Client: The target is the HTH-type transcriptional regulator SarZ from Gemella. Its helices present a long stretch of greasy side chains mixed with charged ones. How can a binder cover the grease without burying a charge that has no partner?

The target sequence: MDVKDYVKLLHDLKILEIKVTNIFEKRLEISLTRFQIIKYLYDVEVATPKQIAQSLEIDAAAITRHIKILEEGEYITKRRNEQNNREVFVELTQYSKNKVDQCVKETDVRQFIGPEFTNDDFEQLVILLNKFNNNLI

The starting minibinder, 83 residues long: GETRRRRRSFRRFFRGLFDEDDRRQRDEMMRLAEELLRRFARGGASSEDVRELLEALQRLIKYSIRFVLRILEFFLWFLSRRQ

This is the structural model for those sequences.
């Protein structure tokens, strides 16, 4: 790939980003990063800020900021690890768990995508994007 | 009715979670790429200038792919939870 190929790829990725973000942020009005934190905690139930940062591959300072905002909004709680006082555990509030369950039940994300792009196509796109990303030096 | 009220309540719950910082950072990286491209297009680019531009473009592509993947994983997660 030369410079022109990289430029075209960036442009196409930006267009895709805008389209997908419009569905996510304007129709659902949620932050991607904060939602990914909530999703991770929904799946694992309890984690440290370090585990969250590592799992999501997001900068630790950004995770600390997002956790503070989530705690202030009562979406999560923190509790001290009694075995190691320097460590805190983060988990969803019951309110947040109930809201995620309600969202999943009430939202059909399939409706935002045309019928010709199947669920198998979705999974393959994710596989190919990961493969491409992992082969960029 | 109840469905409409629940949708309005759901939007309010997540509304305070909107993260403009992620969008701003991505837009700033795209502006950097555009500036490097203008410098390249004006001509006289050395081999070091081309290398620097390619490295910047690769970093921006990786960032963009990871951002798109995060959104796609969200859609897949919703789809799997509904089944």
């Amino acid at each position: 790939m030369d410079v022109k190929d990289y430029v075209k790829l960036l442009h196409d990725l930006k267009i895709l980003e805008i389209k997908v973000t419009n569905i996510f942020e304007k129709r659902l009005e949620i932050s991607l990063t904060r939602f990914q934190i909530i999703k991770y905690l929904y799946d694992v139930e309890v984690a440290t800020p370090k585990q969250i940062a590592q799992s999501l591959e997001i900068d630790a300072a950004a995770i600390t900021r997002h956790i503070k905002i989530l705690e202030e909004g009562e979406y999560i709680t923190k509790r001290r690890n009694e075995q190691n006082n320097r460590e805190v555990f983060v988990e969803l509030t019951q309110y947040s768990k109930n809201k995620v369950d309600q969202c999943v039940k009430e939202t059909d994300v399939r409706q935002f995508i045309g019928p010709e792009f199947t669920n198998d196509d979705f999974e393959q796109l994710v596989i190919l994007l990961n493969k491409f990303n992992n082969n960029l030096i | 009715g109840e469905t409409r009220r629940r949708r309005r309540s759901f939007r309010r719950f997540f509304r305070g979670l909107f993260d403009e910082d992620d969008r701003r950072q991505r837009d700033e990286m795209m502006r950097l790429a555009e500036e490097l491209l203008r410098r390249f297009a004006r001509g006289g680019a050395s081999s070091e200038d081309v290398r620097e531009l390619l490295e910047a473009l690769q970093r921006l592509i990786k960032y963009s792919i990871r951002f798109v993947l995060r959104i796609l994983e969200f859609f897949l997660w919703f789809l799997s939870r509904r089944q």

Consultant: We can approach that through variants, each compared with the parent sequence, meaning the best design so far. Every structure and effect on binding here comes from computation, not experiment. Mutated residues are always the binder's, and the partners they touch are the target's.

Client: In helix 3, L57 lies against target Y6 and V7, Q58 hydrogen-bonds to Y6, and W77 touches K39, Y42, V100 and V104 while hydrogen-bonding to D43. Assume L57Y+Q58L+W77D were introduced. Is binding predicted to drop?

Consultant: Yes, steeply, and no reliable pose emerges. Trading a large ring for a carboxylate beside target D43 is a plausible cause, though all three mutations are suspects.

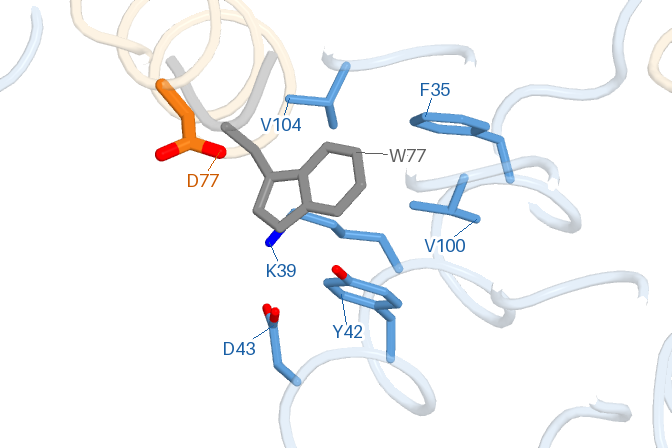
W77D near target K39, Y42 and D43, with the old side chain gray, the new one orange and target residues blue. Here and below, any dashes link polar atoms that lie close in one sampled model; some don't hold up in repeat predictions, and the text doesn't count them.

Client: D21 in helix 2 pairs with target R65, and V68 in helix 3 touches L16 and E17. Is D21E+V68W+W77M harmful or helpful?

Consultant: Harmful, the prediction says, with the binder's placement uncertain. Tryptophan may crowd the valine's space, and methionine cannot reproduce W77's hydrogen bond.

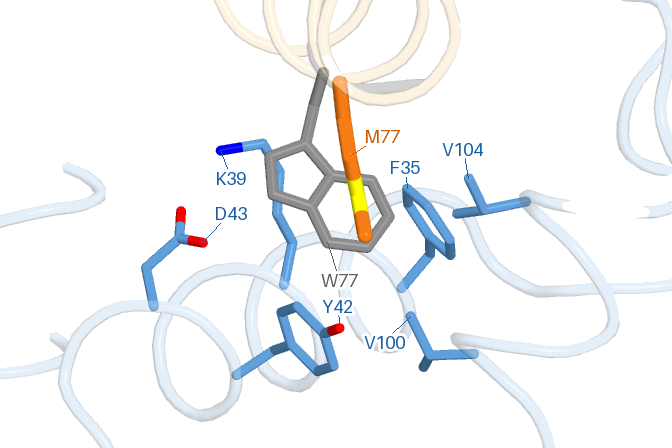
W77M beside target K39, Y42 and D43.

Client: Along helix 3, I65 sits among target L13, L129, F132 and N133, R70 touches Q36, and R82 hydrogen-bonds to the backbone of V104, K105 and T107. Would you expect I65W+R70L+R82Y to loosen the hold?

Consultant: Yes, the modelled hold loosens greatly, leaving no dependable pose. Overfilling the space around I65 or losing arginine's backbone bonds might explain it.

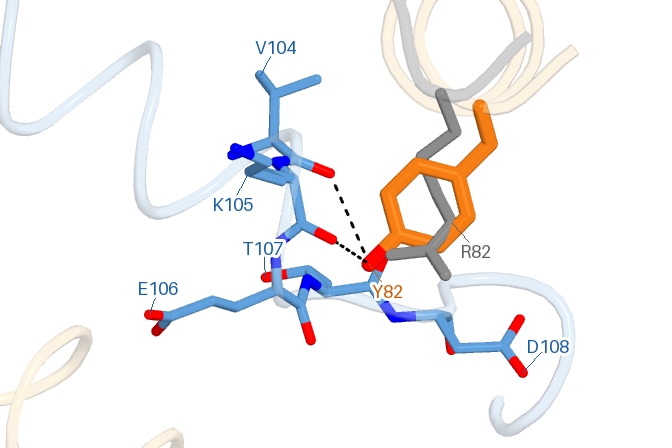
R82Y beside target V104, K105 and T107.

Client: L57 meets target Y6 and V7, and L76, further along helix 3, meets F122. Does L57A+L76I strengthen binding?

Consultant: No, predicted binding gets weaker and the pose is unclear. Alanine probably leaves a gap, though isoleucine's branching could also matter.

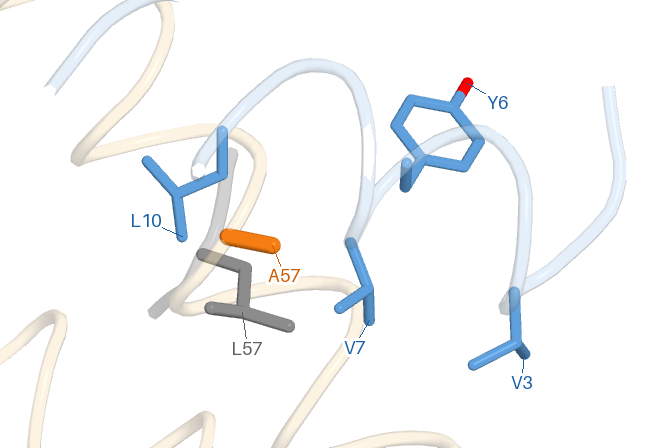
L57A near target Y6 and V7.

Client: L37 in helix 2 rests on target V7. Hypothetically, would L37Y make the binder worse or better?

Consultant: Better, as computed, so it enters the parent sequence. Tyrosine touches the same valine. The ring may cover it more fully, but no new partner explains the gain.

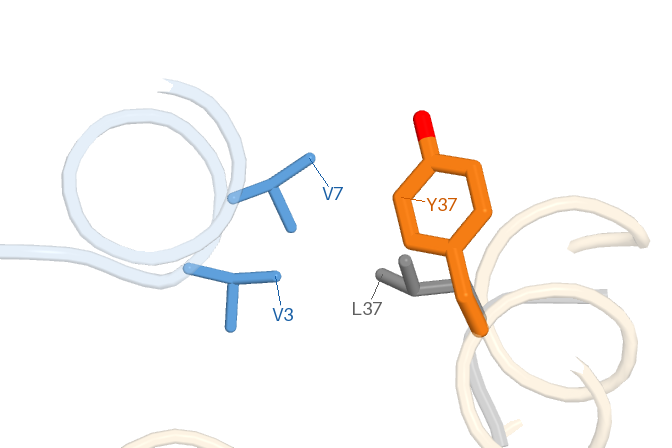
L37Y near target V3 and V7.

Client: Assume L57M alone were introduced, at that leucine against target Y6 and V7. Is binding predicted to drop?

Consultant: Yes. Methionine keeps both partners, but binder L53 loses target V3, and binder R70 exchanges a hydrogen bond to L56's backbone for contact with L32. Leucine's shape seems to matter beyond its greasiness.

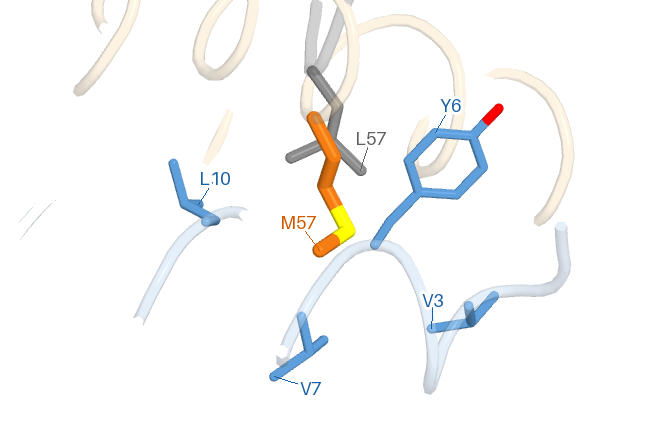
L57M near target V3, Y6 and V7.

Client: Loop residue L17 touches target I38 and Y75 and bonds to R34 through its backbone. D21 pairs with R65, and L69 in helix 3 meets V126, L129 and N130. Is L17I+D21E+L69A harmful or helpful?

Consultant: Neither, by prediction, so the parent sequence stays. I17 has no lasting contact, E21 keeps the salt bridge, and A69 retains only L129. Binder E73 picks up V126 and N130, perhaps compensating.

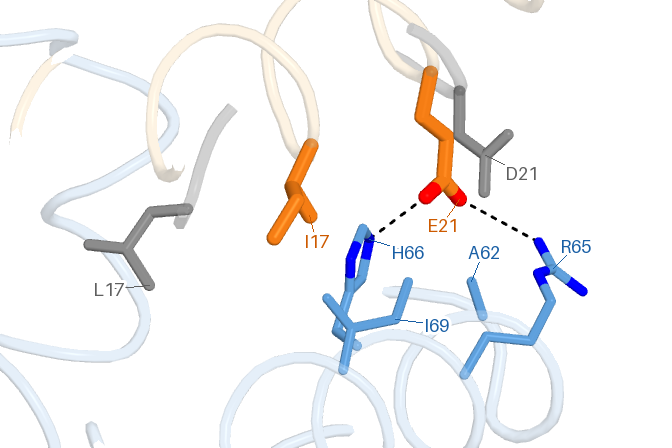
L17I+D21E near target R65 and H66, with the old binder laid onto the new pose.

Client: L76 leans on target F122. Would you expect L76R to loosen the hold?

Consultant: No, the modelled hold is about unchanged, and the mutation is not kept. Arginine still touches F122 and adds a salt bridge to E123. Stripping water from those charges may cost what pairing them earns.

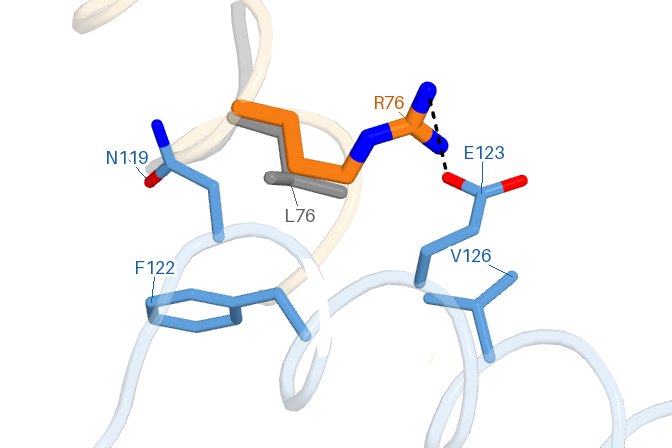
L76R beside target F122 and E123.

Client: Loop residue F13 touches target Y75, S96 and K99, R23 in helix 2 pairs with E25, and I61 in helix 3 meets Y6, L9, L10 and L13. Does F13Q+R23I+I61P strengthen binding?

Consultant: No, predicted binding gets far weaker, with no trustworthy placement. Proline is my main suspect, since it disrupts helical hydrogen bonding, but its effect is not isolated.

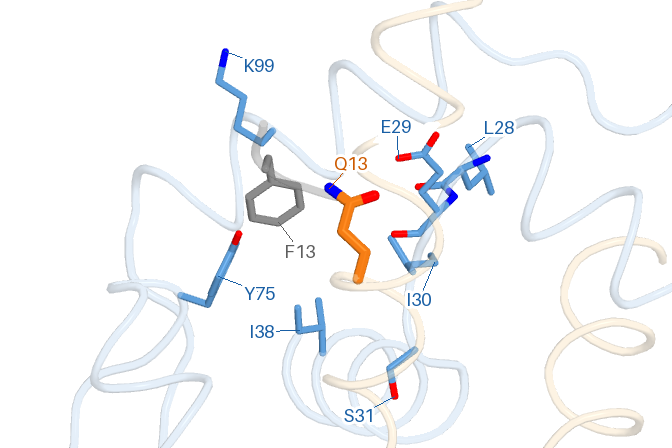
F13Q near target Y75 and K99, with the variant laid onto the earlier design's pose.

Client: F13 also bonds to target Y75 through its backbone, while R70 touches Q36 and I58 and bonds to L56's backbone. Hypothetically, would F13R+R70Q be worse or better?

Consultant: Better in the model, and both are carried forward. R13 finds no consistent partner, while Q70 hydrogen-bonds to Q36. A compact, neutral amide may suit that spot, though either mutation could be responsible.

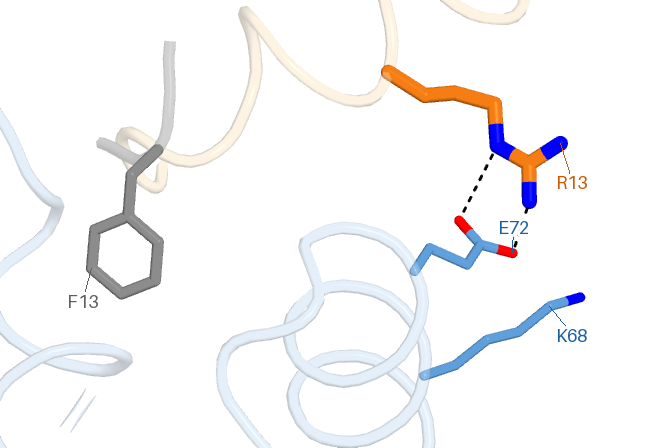
F13R near target K68 and E72, with the old binder laid onto the new pose.

Client: R23 now lacks a regular partner. In helix 3, L53 touches target V3, and L54 touches V3 and Y6. Assume R23Q+L53D+L54D were introduced. Is binding predicted to drop?

Consultant: Yes, sharply, and the pose becomes unreliable. Two carboxylates probably cover this nonpolar patch poorly, especially near target D2.

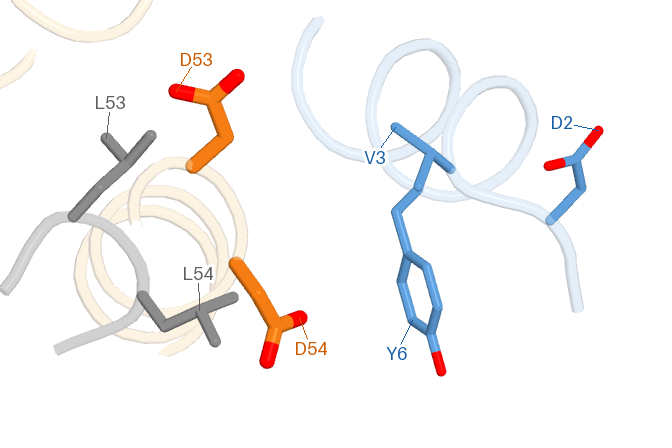
L53D+L54D near target D2, V3 and Y6.

Client: K62 in helix 3 lies against target N133 and L136. Is K62F harmful or helpful?

Consultant: Neither, the prediction suggests, so it is not adopted. Phenylalanine keeps both partners and bonds to N133 through its backbone, which requires no particular side chain. Contacts also appear around the binder's loop, without evident benefit.

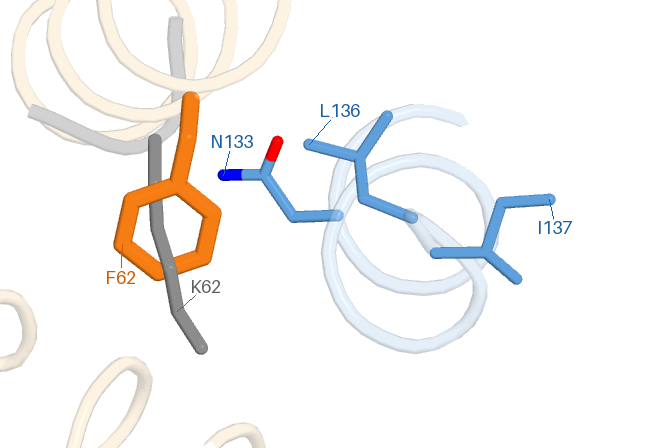
K62F beside target N133 and L136.

Client: Loop residue D19 hydrogen-bonds to target H66, E34 in helix 2 has no steady partner, and L76 touches F122, E123 and V126. Would you expect D19F+E34Y+L76R to loosen the hold?

Consultant: No, it is predicted to tighten, and all three join the parent sequence. F19 settles against L32, Y34 stays unengaged, and R76 pairs with E123. Since L76R alone made little difference earlier, the new nonpolar contact is an attractive but unproven explanation.

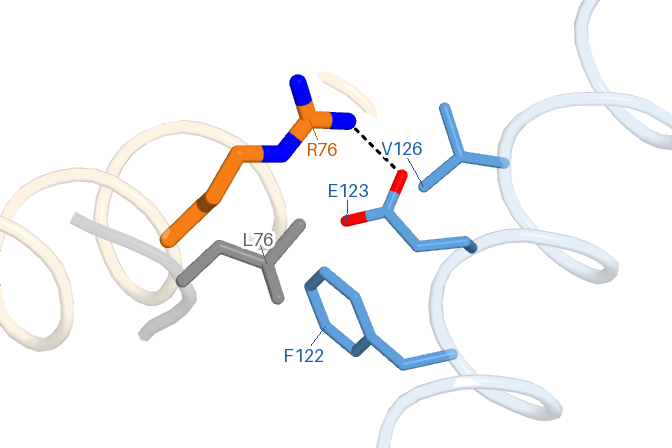
L76R near target F122, E123 and V126.

Client: L17 now has no persistent contact. W77 lies among target F35, K39, Y42, D43, V100 and V104, and nearby R81 touches Y42 and V104 and pairs with D43. Does L17A+W77D+R81V strengthen binding?

Consultant: No, computed binding gets weaker and the binder shifts. A17 remains free, D77 pairs with K39, and V81 keeps only V104. One salt bridge seemingly cannot replace the ring's broad coverage and both bonds to D43.

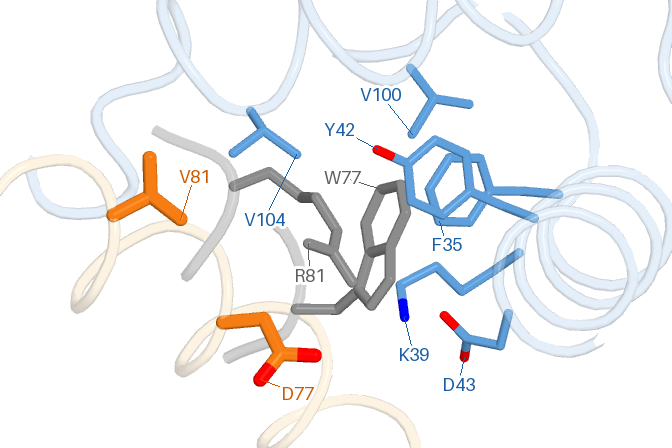
W77D+R81V near target K39, Y42, D43 and V104.

Client: E20 in helix 2 has no regular partner, S64 in helix 3 touches target L13 and bonds to E17, and R82 bonds to the backbone of V104, K105 and T107. Hypothetically, would E20L+S64P+R82K be worse or better?

Consultant: Much worse, as modelled, and the pose moves. L20 stays unengaged, P64 touches K14 and E17 without the hydrogen bond, and K82 keeps only the bond to T107. Proline may distort the helix, and lysine has fewer donor groups than arginine.

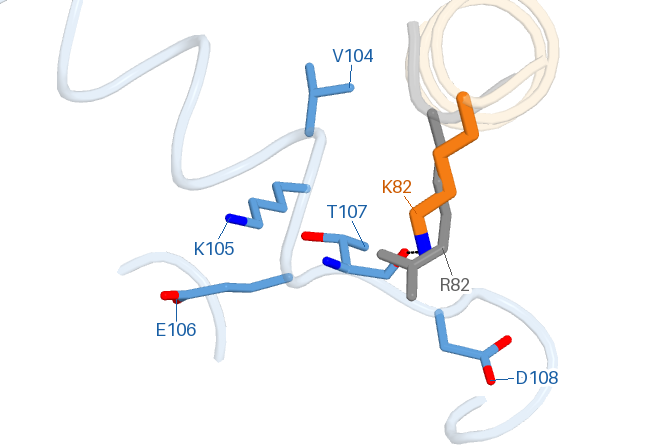
R82K beside target V104, K105 and T107.

Client: L79 in helix 3 contacts target V109 and R110. Assume L79F were introduced. Is binding predicted to drop?

Consultant: No, it is predicted to stay about level, so leucine remains. The ring also reaches F122, suggesting spare room but little reward for filling it.

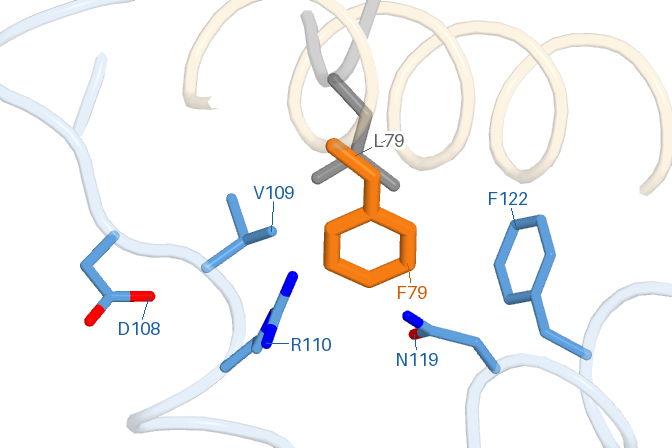
L79F near target V109, R110 and F122.

Client: Q58 bonds to target Y6, and F78 in helix 3 nestles among F24, L28, F35, C103, V104 and V109. Is Q58I+F78V harmful or helpful?

Consultant: Harmful, according to the model. I58 touches Y6 without the hydrogen bond, V78 reaches only T107, and the contacts of binder F74 rearrange. Valine is probably too short for this pocket, though the lost bond may contribute.

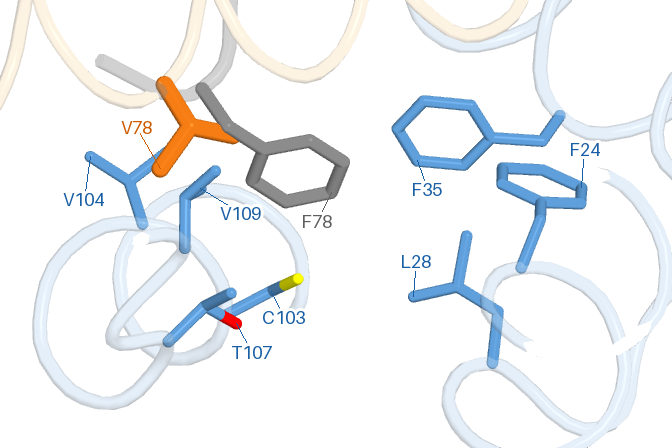
F78V near target F24, F35 and T107.

Client: In helix 3, K62 bonds to target L136's backbone, Y63 has no lasting partner, and I71 touches V20, T21, F24 and L32. Would you expect K62E+Y63H+I71L to loosen the hold?

Consultant: No, the predicted hold tightens, and all three are kept. E62 touches L136 and bonds to N133 through its backbone, H63 stays free, and L71 meets V20 and L32. In the loop, binder R13 and G16 now engage target E57. Leucine's fondness for helices may help, but these contacts single out no mutation.

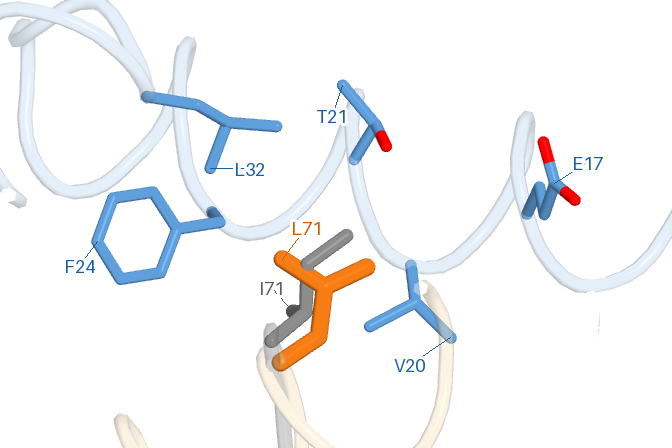
I71L near target V20, F24 and L32.

Client: L54 covers target V3 and Y6, and F78 fills the pocket by F24, L28 and F35. Does L54K+F78A strengthen binding?

Consultant: No, predicted binding gets far weaker. K54 keeps both partners, but A78 touches only V104 and T107, and the loop's bonds to E57 disappear. An emptied pocket fits the valine result, although lysine on a greasy patch may add to the loss.

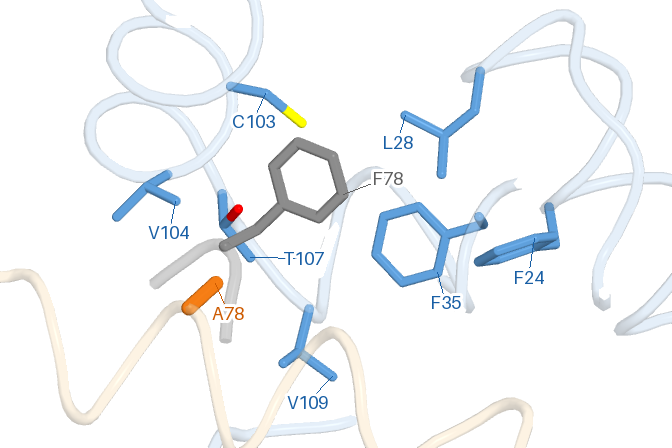
F78A near target F24, F35, V104 and T107.

Client: Which design comes out best overall?

Consultant: The one carrying F13R+D19F+E34Y+L37Y+K62E+Y63H+R70Q+I71L+L76R. It is predicted to bind far better than the start, with a confidently modelled interface.

Its sequence: GETRRRRRSFRRRFRGLFFEDDRRQRDEMMRLAYELYRRFARGGASSEDVRELLEALQRLIEHSIRFVLQLLEFFRWFLSRRQ

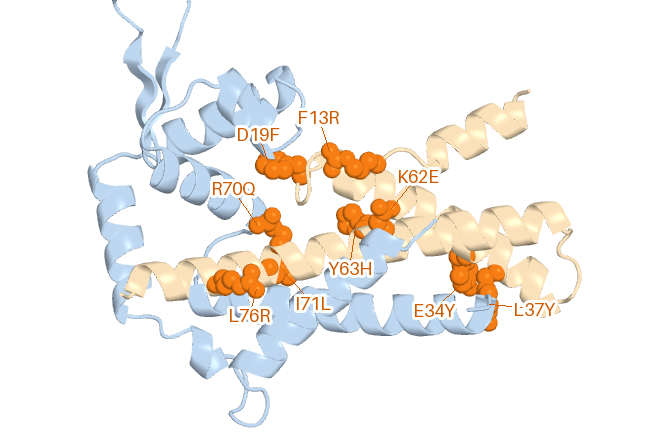
The whole final complex, with the target pale blue, the binder pale orange and side chains that differ from the start as orange spheres.

Client: So what does this target want from a binder?

Consultant: The predictions favor an unbroken helix 3 with a long nonpolar face. Near its start, binder L53, L54, L57 and I61 cover the target's first helix, helped by Y37. Further along, they favor large aromatics: F78 in the pocket by target F24 and F35, and W77 by K39 and Y42. Polar groups fit where they have partners, with binder Q58 on target Y6, S64 on E17, R81 on D43 and R82 on the backbone around V104. Binder positions 62, 76 and 79 appear tolerant.

The predictions disfavor prolines in helix 3, charges at 53 and 54, small residues at 77 and 78, and replacing L57. Apart from L57M, those warnings come from combined mutations, so each is an inference.